# Shaping a nanobody against the thioesterase THEM4

The target is acyl-coenzyme A thioesterase THEM4 from Desulfuromonadia, possibly a single domain of it: MLVKGVPFSAENHSHCVMCGELNPLSLRLNFVPDGSGAVSAFFQGNVLLQGYDGILHGGVISALLDSAMTHCLFHRKIEAVTGELLVKFAAPVPYNVWLTVRGWLVSATPPLHVLKAELLQAGAVMASADAKFMQRYQYNGQY

The starting binder is a nanobody of 113 residues: QVQLVESGGGLVQPGRSLRLSCAASGYISSDSPRAWYRQAPGKQRELVASILGRGSINYADSVKGRFTISRDNGKNTVYLQMNSLKPEDTAVYYCNVVTNKYWGQGTQVTVSS

The predicted pose of the binder on its target:
Amino acid sequence: MLVKGVPFSAENHSHCVMCGELNPLSLRLNFVPDGSGAVSAFFQGNVLLQGYDGILHGGVISALLDSAMTHCLFHRKIEAVTGELLVKFAAPVPYNVWLTVRGWLVSATPPLHVLKAELLQAGAVMASADAKFMQRYQYNGQY
Amino acid sequence: QVQLVESGGGLVQPGRSLRLSCAASGYISSDSPRAWYRQAPGKQRELVASILGRGSINYADSVKGRFTISRDNGKNTVYLQMNSLKPEDTAVYYCNVVTNKYWGQGTQVTVSS
Repeated sequence: MLVKGVPFSAENHSHCVMCGELNPLSLRLNFVPDGSGAVSAFFQGNVLLQGYDGILHGGVISALLDSAMTHCLFHRKIEAVTGELLVKFAAPVPYNVWLTVRGWLVSATPPLHVLKAELLQAGAVMASADAKFMQRYQYNGQY
Repeated sequence: QVQLVESGGGLVQPGRSLRLSCAASGYISSDSPRAWYRQAPGKQRELVASILGRGSINYADSVKGRFTISRDNGKNTVYLQMNSLKPEDTAVYYCNVVTNKYWGQGTQVTVSS
């Protein structure tokens, strides 16, 4: 079976629970540069992603924020793993509303990358994250 | 499955205007967010403008004040009014239903003197 010569992040992330096309549980997030220096995706949850009744699970929020920062680095051709993730929850988020999740780079001293992310509902920041990512140099794309 | 068709692109001189349309070939909920994206040769696709649920509107910094997104919920159509066009606006423009990773053919906008 032949493996295509794809960018280092695409095929190794196809089963990602947040964005992978080959994962049936995937949230199918699509992060693109948003013209402000960040990458953004739109997301609407569902009943299966609740924590408390009516409320989007805090762990899902954390995963959305982490995914935004990871994809910010992917768009810069940097593959990295999360070393530290600090999430602040500003307000409860209904599970069924449209949200914007965005991530951006604050500073880079390779292999260390410092990023931030926000989850927005109608322009209001509902949660935010600060994170440190460590760049991977010998990624080999094994599945 | 809903198909989205972009139209209204063309070749224009700098400073001129174009209006892009995004028509749906099937039903789309009026609550669904709509967005315009663009991809210039050799560049990554980027978000240009979005209009979410209750009319929250956002623009990329490079187009603020020049571009206006609007929607006609009755016709299930989204528009992008592009004024004061610059050569750096040259790209293929796409509309998309935000959760759909499938992209249409787009409409070419070329701004050249």

The nanobody's binding loops, CDR1, CDR2 and CDR3, gather around an aromatic patch formed by target Phe42 and Trp98. Lys101 in CDR3 reaches a polar stretch around target Glu21, Arg28 and Asn30, while the framework rests along target Val32 to Gly35.

Residues belong to the binder unless marked as the target's, and numbering runs sequentially along each chain instead of following an antibody scheme. Every structure and every effect on binding here is a computed prediction, with no measurement behind it.

## The aromatic patch and its surroundings

What is Leu52 to Met likely to do to target engagement? It probably strengthens it, and this design becomes the current lead. Leucine at this CDR2 position lies against target Phe42, whereas methionine reaches target Trp98 as well. Its longer, flexible side chain seems suited to spanning the rings, although Lys101 loses touch with target Asn30.

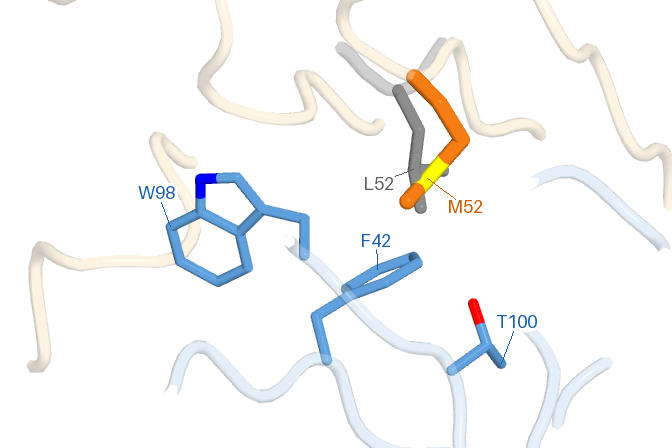
Leu52 to Met, with the old side chain in gray, the new one in orange, and target Phe42, Trp98 and Thr100 in blue. Dashes in these pictures mark polar contacts in a single prediction; only those that persist from model to model count as bonds in the text.

If Lys101 to Trp is introduced in CDR3, is binding predicted to drop? Yes, it is predicted to drop sharply, and the lead stays as it is. The lysine sits near the like charge of target Arg28, so a neutral replacement might seem helpful. Yet the variant has no reliable placement on the target, leaving no contacts to explain the loss.

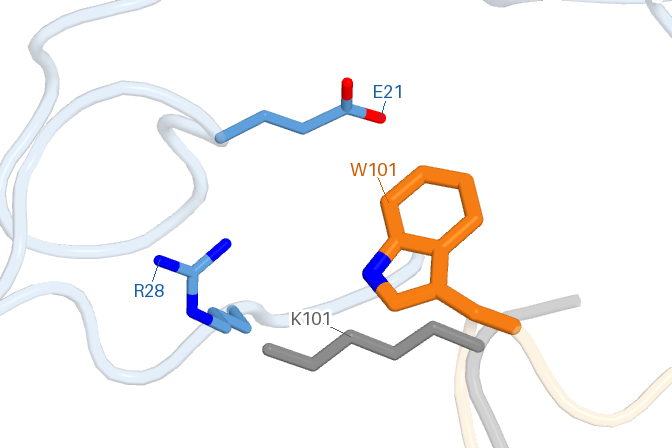
Lys101 to Trp, beside target Glu21 and Arg28.

Are Ser32 to Lys and Val98 to Pro together expected to enhance or reduce affinity? They are expected to reduce it greatly, and neither is kept. In CDR1, Lys32 presses on target Trp98, which serine only grazes. In CDR3, Pro98 keeps valine's contact with target Phe42 but loses target Trp98. Lys101 gains hydrogen bonds to the target backbone, so added contacts alone are a poor guide. Proline may constrain the loop awkwardly, but the lysine could also be responsible.

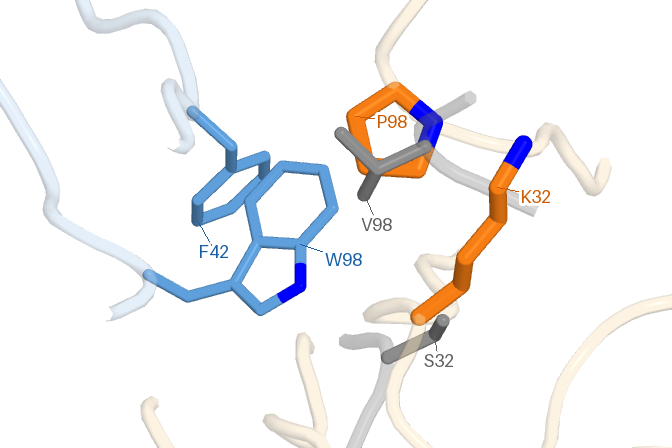
Ser32 to Lys and Val98 to Pro, with target Phe42 and Trp98.

How is Ser56 to Glu predicted to affect engagement? Engagement is probably stronger, and Glu56 joins the lead. Serine at this CDR2 position makes no lasting contact. Glutamate lies against target Ala122 and hydrogen-bonds to the backbone of target Gly123, suggesting that its extra reach provides a new foothold.

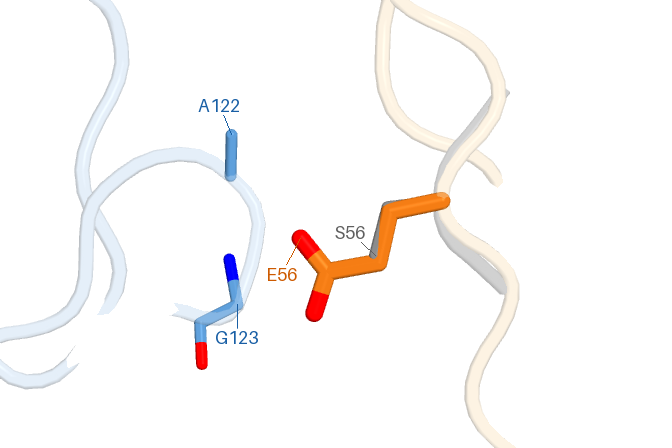
Ser56 to Glu, next to target Ala122 and Gly123.

Suppose Thr99 to Gln is made in CDR3: is binding predicted to fall? No, it is predicted to stay about level, so the lead retains threonine. Glutamine reaches target Trp98, where threonine has no consistent partner. The contact may only just repay the cost of ordering a flexible, polar side chain.

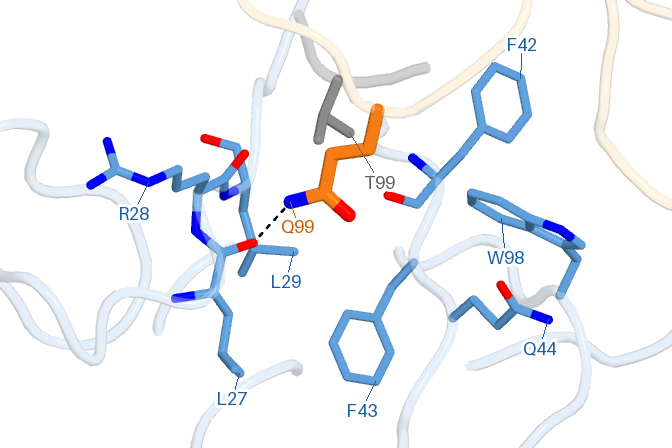
Thr99 to Gln, among target residues including Leu29, Phe42 and Trp98.

Is Pro33 to Val expected to raise or lower affinity? It is expected to lower it substantially, and proline stays. This CDR1 proline sits against target Phe42 and Trp98, and with valine the model finds no convincing bound arrangement. Since both are nonpolar, proline's ring shape or its restraint on the backbone is likely what matters.

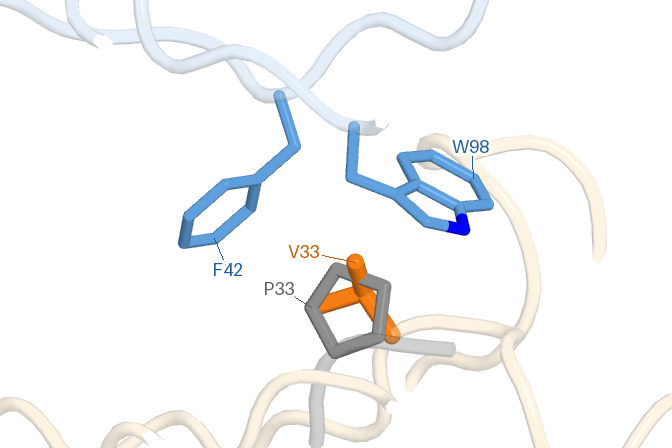
Binder Pro33 to Val, facing target Phe42 and Trp98.

What is the likely consequence of Asp31 to Gly with Asn100 to Ser? Engagement is probably weaker, and the pair is set aside. Position 31 in CDR1 only brushes target Trp98 with either residue. In CDR3, Ser100 makes faint contact with target Asn30, where asparagine has no regular contact. These small differences do not account for the decline.

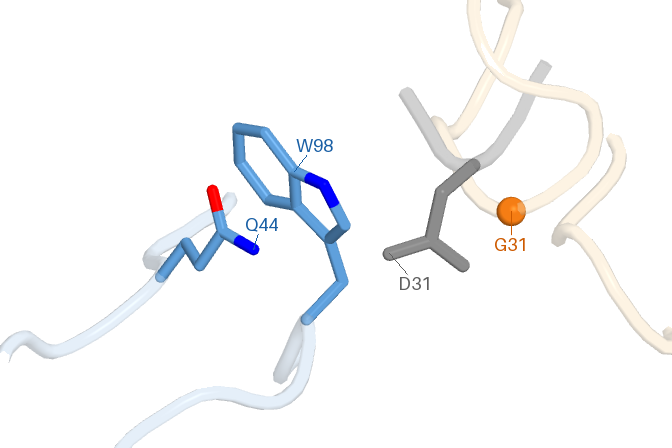
Asp31 to Gly, near target Gln44 and Trp98.

With Val98 to Gln and Thr99 to Gly in place, is binding predicted to drop? No, it is predicted to rise, and both mutations enter the lead. Gln98 keeps valine's contact with target Trp98, and Gly99 skims target Phe42 and Trp98, which threonine does not steadily reach. Ser32 also settles against target Trp98. Glycine may let the loops fit more closely, though this round cannot separate its effect from glutamine's.

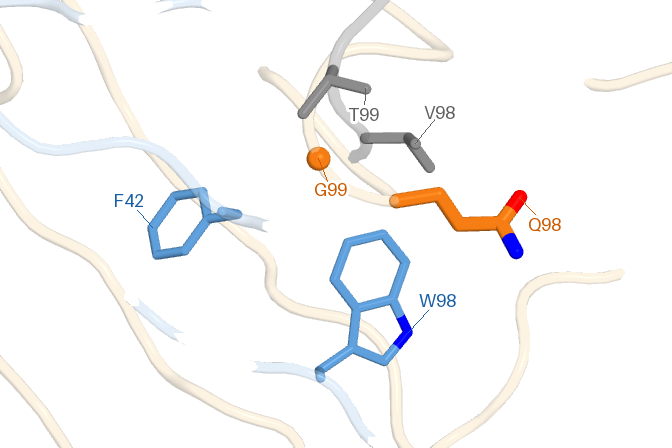
Val98 to Gln and Thr99 to Gly, with target Phe42 and Trp98.

## CDR3 and the neighbouring loops

Is Asp31 to Leu with Gly99 to Tyr expected to enhance or reduce affinity? A large reduction is expected, and the lead is unchanged. Both original residues touch the aromatic patch only lightly, and the bulkier variant cannot be placed with confidence. Tyrosine may crowd the patch or disturb the bend of CDR3, but leucine's share is unknown.

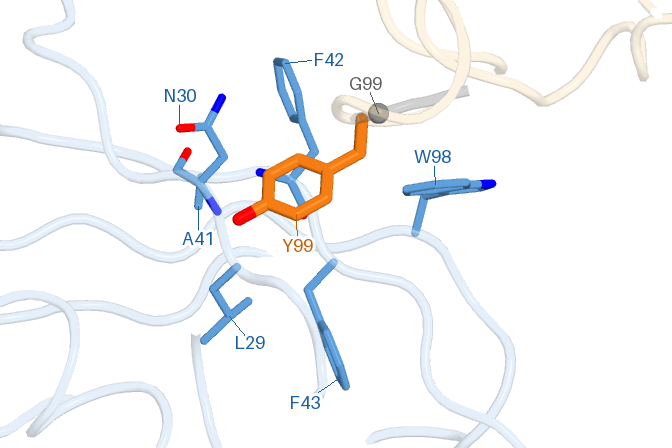
Gly99 to Tyr, among target residues including Asn30, Phe42 and Trp98.

What are Ile57 to Thr, Asn100 to Ser and Lys101 to Trp together likely to do to engagement? They probably strengthen it, and all three are carried forward. The binder shifts on the target. Lys101 has no stable contact in the preceding lead, but Trp101 nestles among target Lys4, Val6, Cys19, Glu21, Arg28 and Asn30. Its backbone pairs with that of target Gly5, and it hydrogen-bonds to the backbone of target Arg28 and Leu29. A broad indole ring suits such a site, since it can cover the carbon stems of charged side chains while donating a hydrogen bond.

Ser100 trades asparagine's packing against target Asn30 for a backbone hydrogen bond to it, while position 57 in CDR2 stays out of steady contact. Tyr102 now meets target Leu2 and Lys4, and framework Gln44 bonds to the backbone of target His75. Trp101 and Ser100 each appear in an earlier losing round, so their value seems to depend on each other or on the other mutations now present.

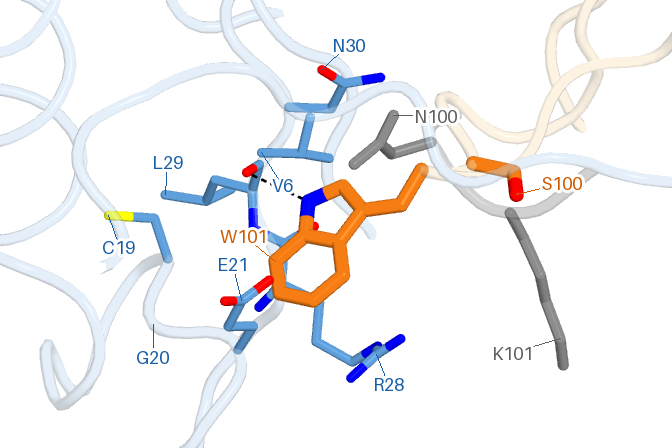
Asn100 to Ser and Lys101 to Trp, with target residues including Val6, Cys19, Glu21, Arg28 and Asn30.

If Asp31 to Val, Ser50 to Glu and Trp101 to Leu are introduced, is binding predicted to fall? Yes, a steep fall is predicted, and none is adopted. No dependable complex emerges. Leucine lacks tryptophan's breadth and ring hydrogen-bond donor, and Glu50 puts a charge where a small CDR2 serine meets target Phe42. Either could be costly, and a contribution from the more peripheral Val31 cannot be excluded.

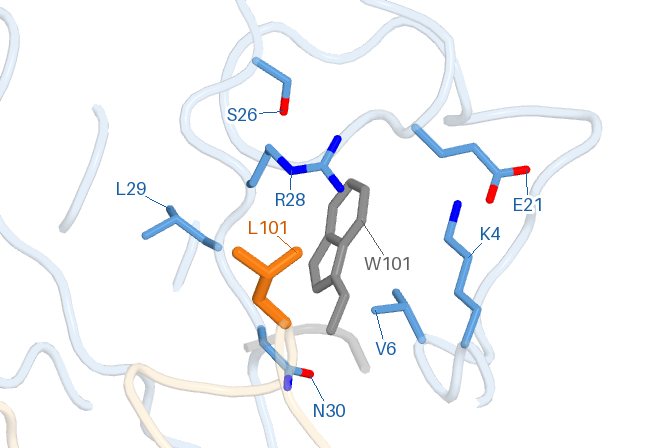
Trp101 to Leu, among target residues including Lys4, Val6, Glu21 and Arg28.

Are Gly99 to Pro, Ser100 to Asp and Tyr102 to Phe expected to raise or lower affinity? They are expected to lower it greatly, so the lead stands. The variant's position is uncertain. Proline stiffens CDR3, aspartate adds charge at the residue that bonds to target Asn30, and phenylalanine removes the hydroxyl from the ring beside target Leu2 and Lys4. Which of these matters most is unresolved.

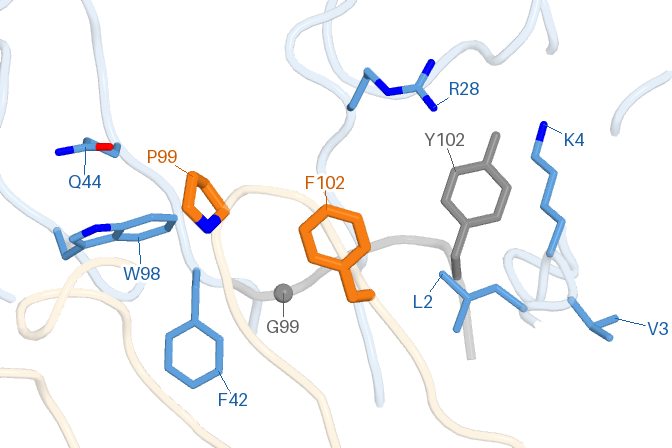
Gly99 to Pro and Tyr102 to Phe, with target residues including Leu2, Lys4, Phe42 and Trp98.

How are Pro33 to Phe, Trp101 to Phe and Tyr102 to Lys predicted to change engagement? It is probably much weaker, and the mutations are discarded. The model offers no trustworthy binding mode. This round alters the proline on the aromatic patch, the extensively engaged tryptophan and the tyrosine on the target's N-terminal segment all at once, so none can be singled out.

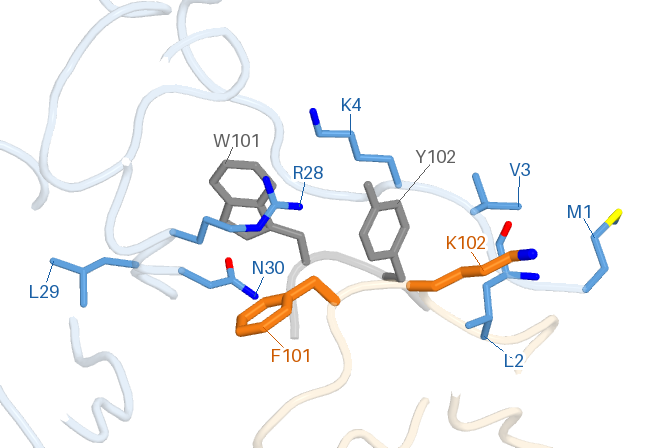
Trp101 to Phe and Tyr102 to Lys, with target residues including Leu2, Lys4, Arg28 and Asn30.

Assuming Ser32 to Tyr is made alone, is binding predicted to drop? Yes, it is predicted to drop heavily, and serine remains. Ser32 already rests against target Trp98 in the lead, and the tyrosine variant has no well-defined fit. There may be too little room here for a large ring.

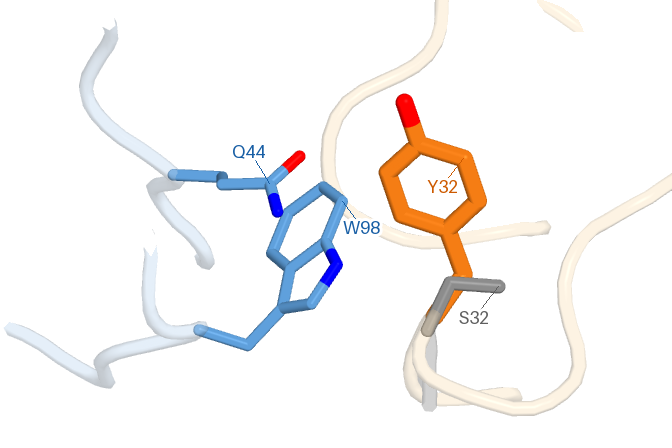
Ser32 to Tyr, beside target Gln44 and Trp98.

Is Gly99 to Ala with Ser100 to Asn expected to enhance or reduce affinity? It is expected to reduce it severely, and the lead keeps glycine and serine. Locally the contacts look richer. Ala99 leans on target Trp98 where glycine grazes target Asn30 and Phe42, and Asn100 bonds to the backbone of target Arg28 as well as to serine's partner, target Asn30. However, Trp101 loses its contact with target Lys4 and its backbone bond to target Gly5, and binder Gln44 loses its bond to target His75. The local gains appear to come at the expense of the wider fit.

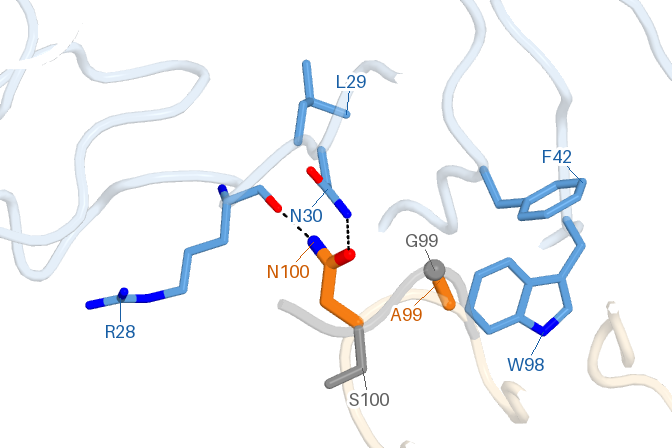
Gly99 to Ala and Ser100 to Asn, with target Arg28, Leu29, Asn30, Phe42 and Trp98.

## The whole interface

The best design overall carries Met52, Glu56, Thr57, Gln98, Gly99, Ser100 and Trp101. Its interface is confidently modelled, and it is predicted to bind far better than the starting nanobody.

Its sequence is: QVQLVESGGGLVQPGRSLRLSCAASGYISSDSPRAWYRQAPGKQRELVASIMGRGETNYADSVKGRFTISRDNGKNTVYLQMNSLKPEDTAVYYCNVQGSWYWGQGTQVTVSS

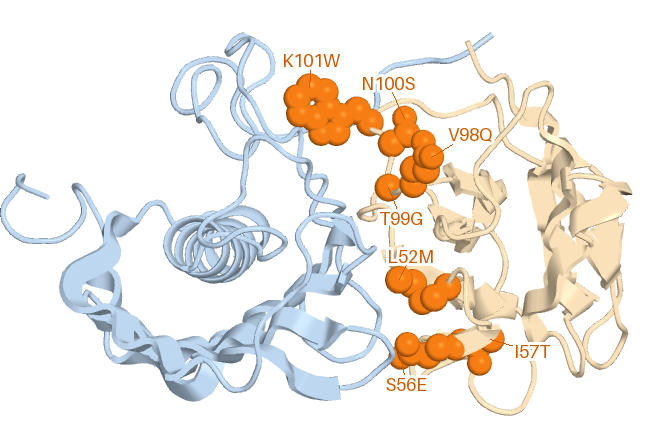
The final complex, with the target in pale blue, the binder in pale orange and the side chains that differ from the start as orange spheres.

What does this target want from a binder? The predictions favor compact or flexible side chains over target Phe42 and Trp98: proline at 33, methionine at 52 and small serines at 32 and 50, with glutamine accommodated at 98. Glutamate at 56 extends the interface to target Ala122 and Gly123.

In CDR3, they favor Trp101 and Tyr102 against the target's N-terminal region, preceded by Gly99 and Ser100. These are best treated as a unit, since tryptophan fares poorly in the original loop. Framework Leu47, Asp61 and Trp103, none of them varied, add backbone hydrogen bonds to target Pro33, Gly35 and Val3 respectively.

The clearest things to avoid are tyrosine at 32 and valine at 33. On the less direct evidence of combined mutations, the predictions also disfavor proline at 98 or 99, a negative charge at 50, a smaller replacement for Trp101, and local gains in CDR3 that cost hydrogen bonds to the target backbone elsewhere.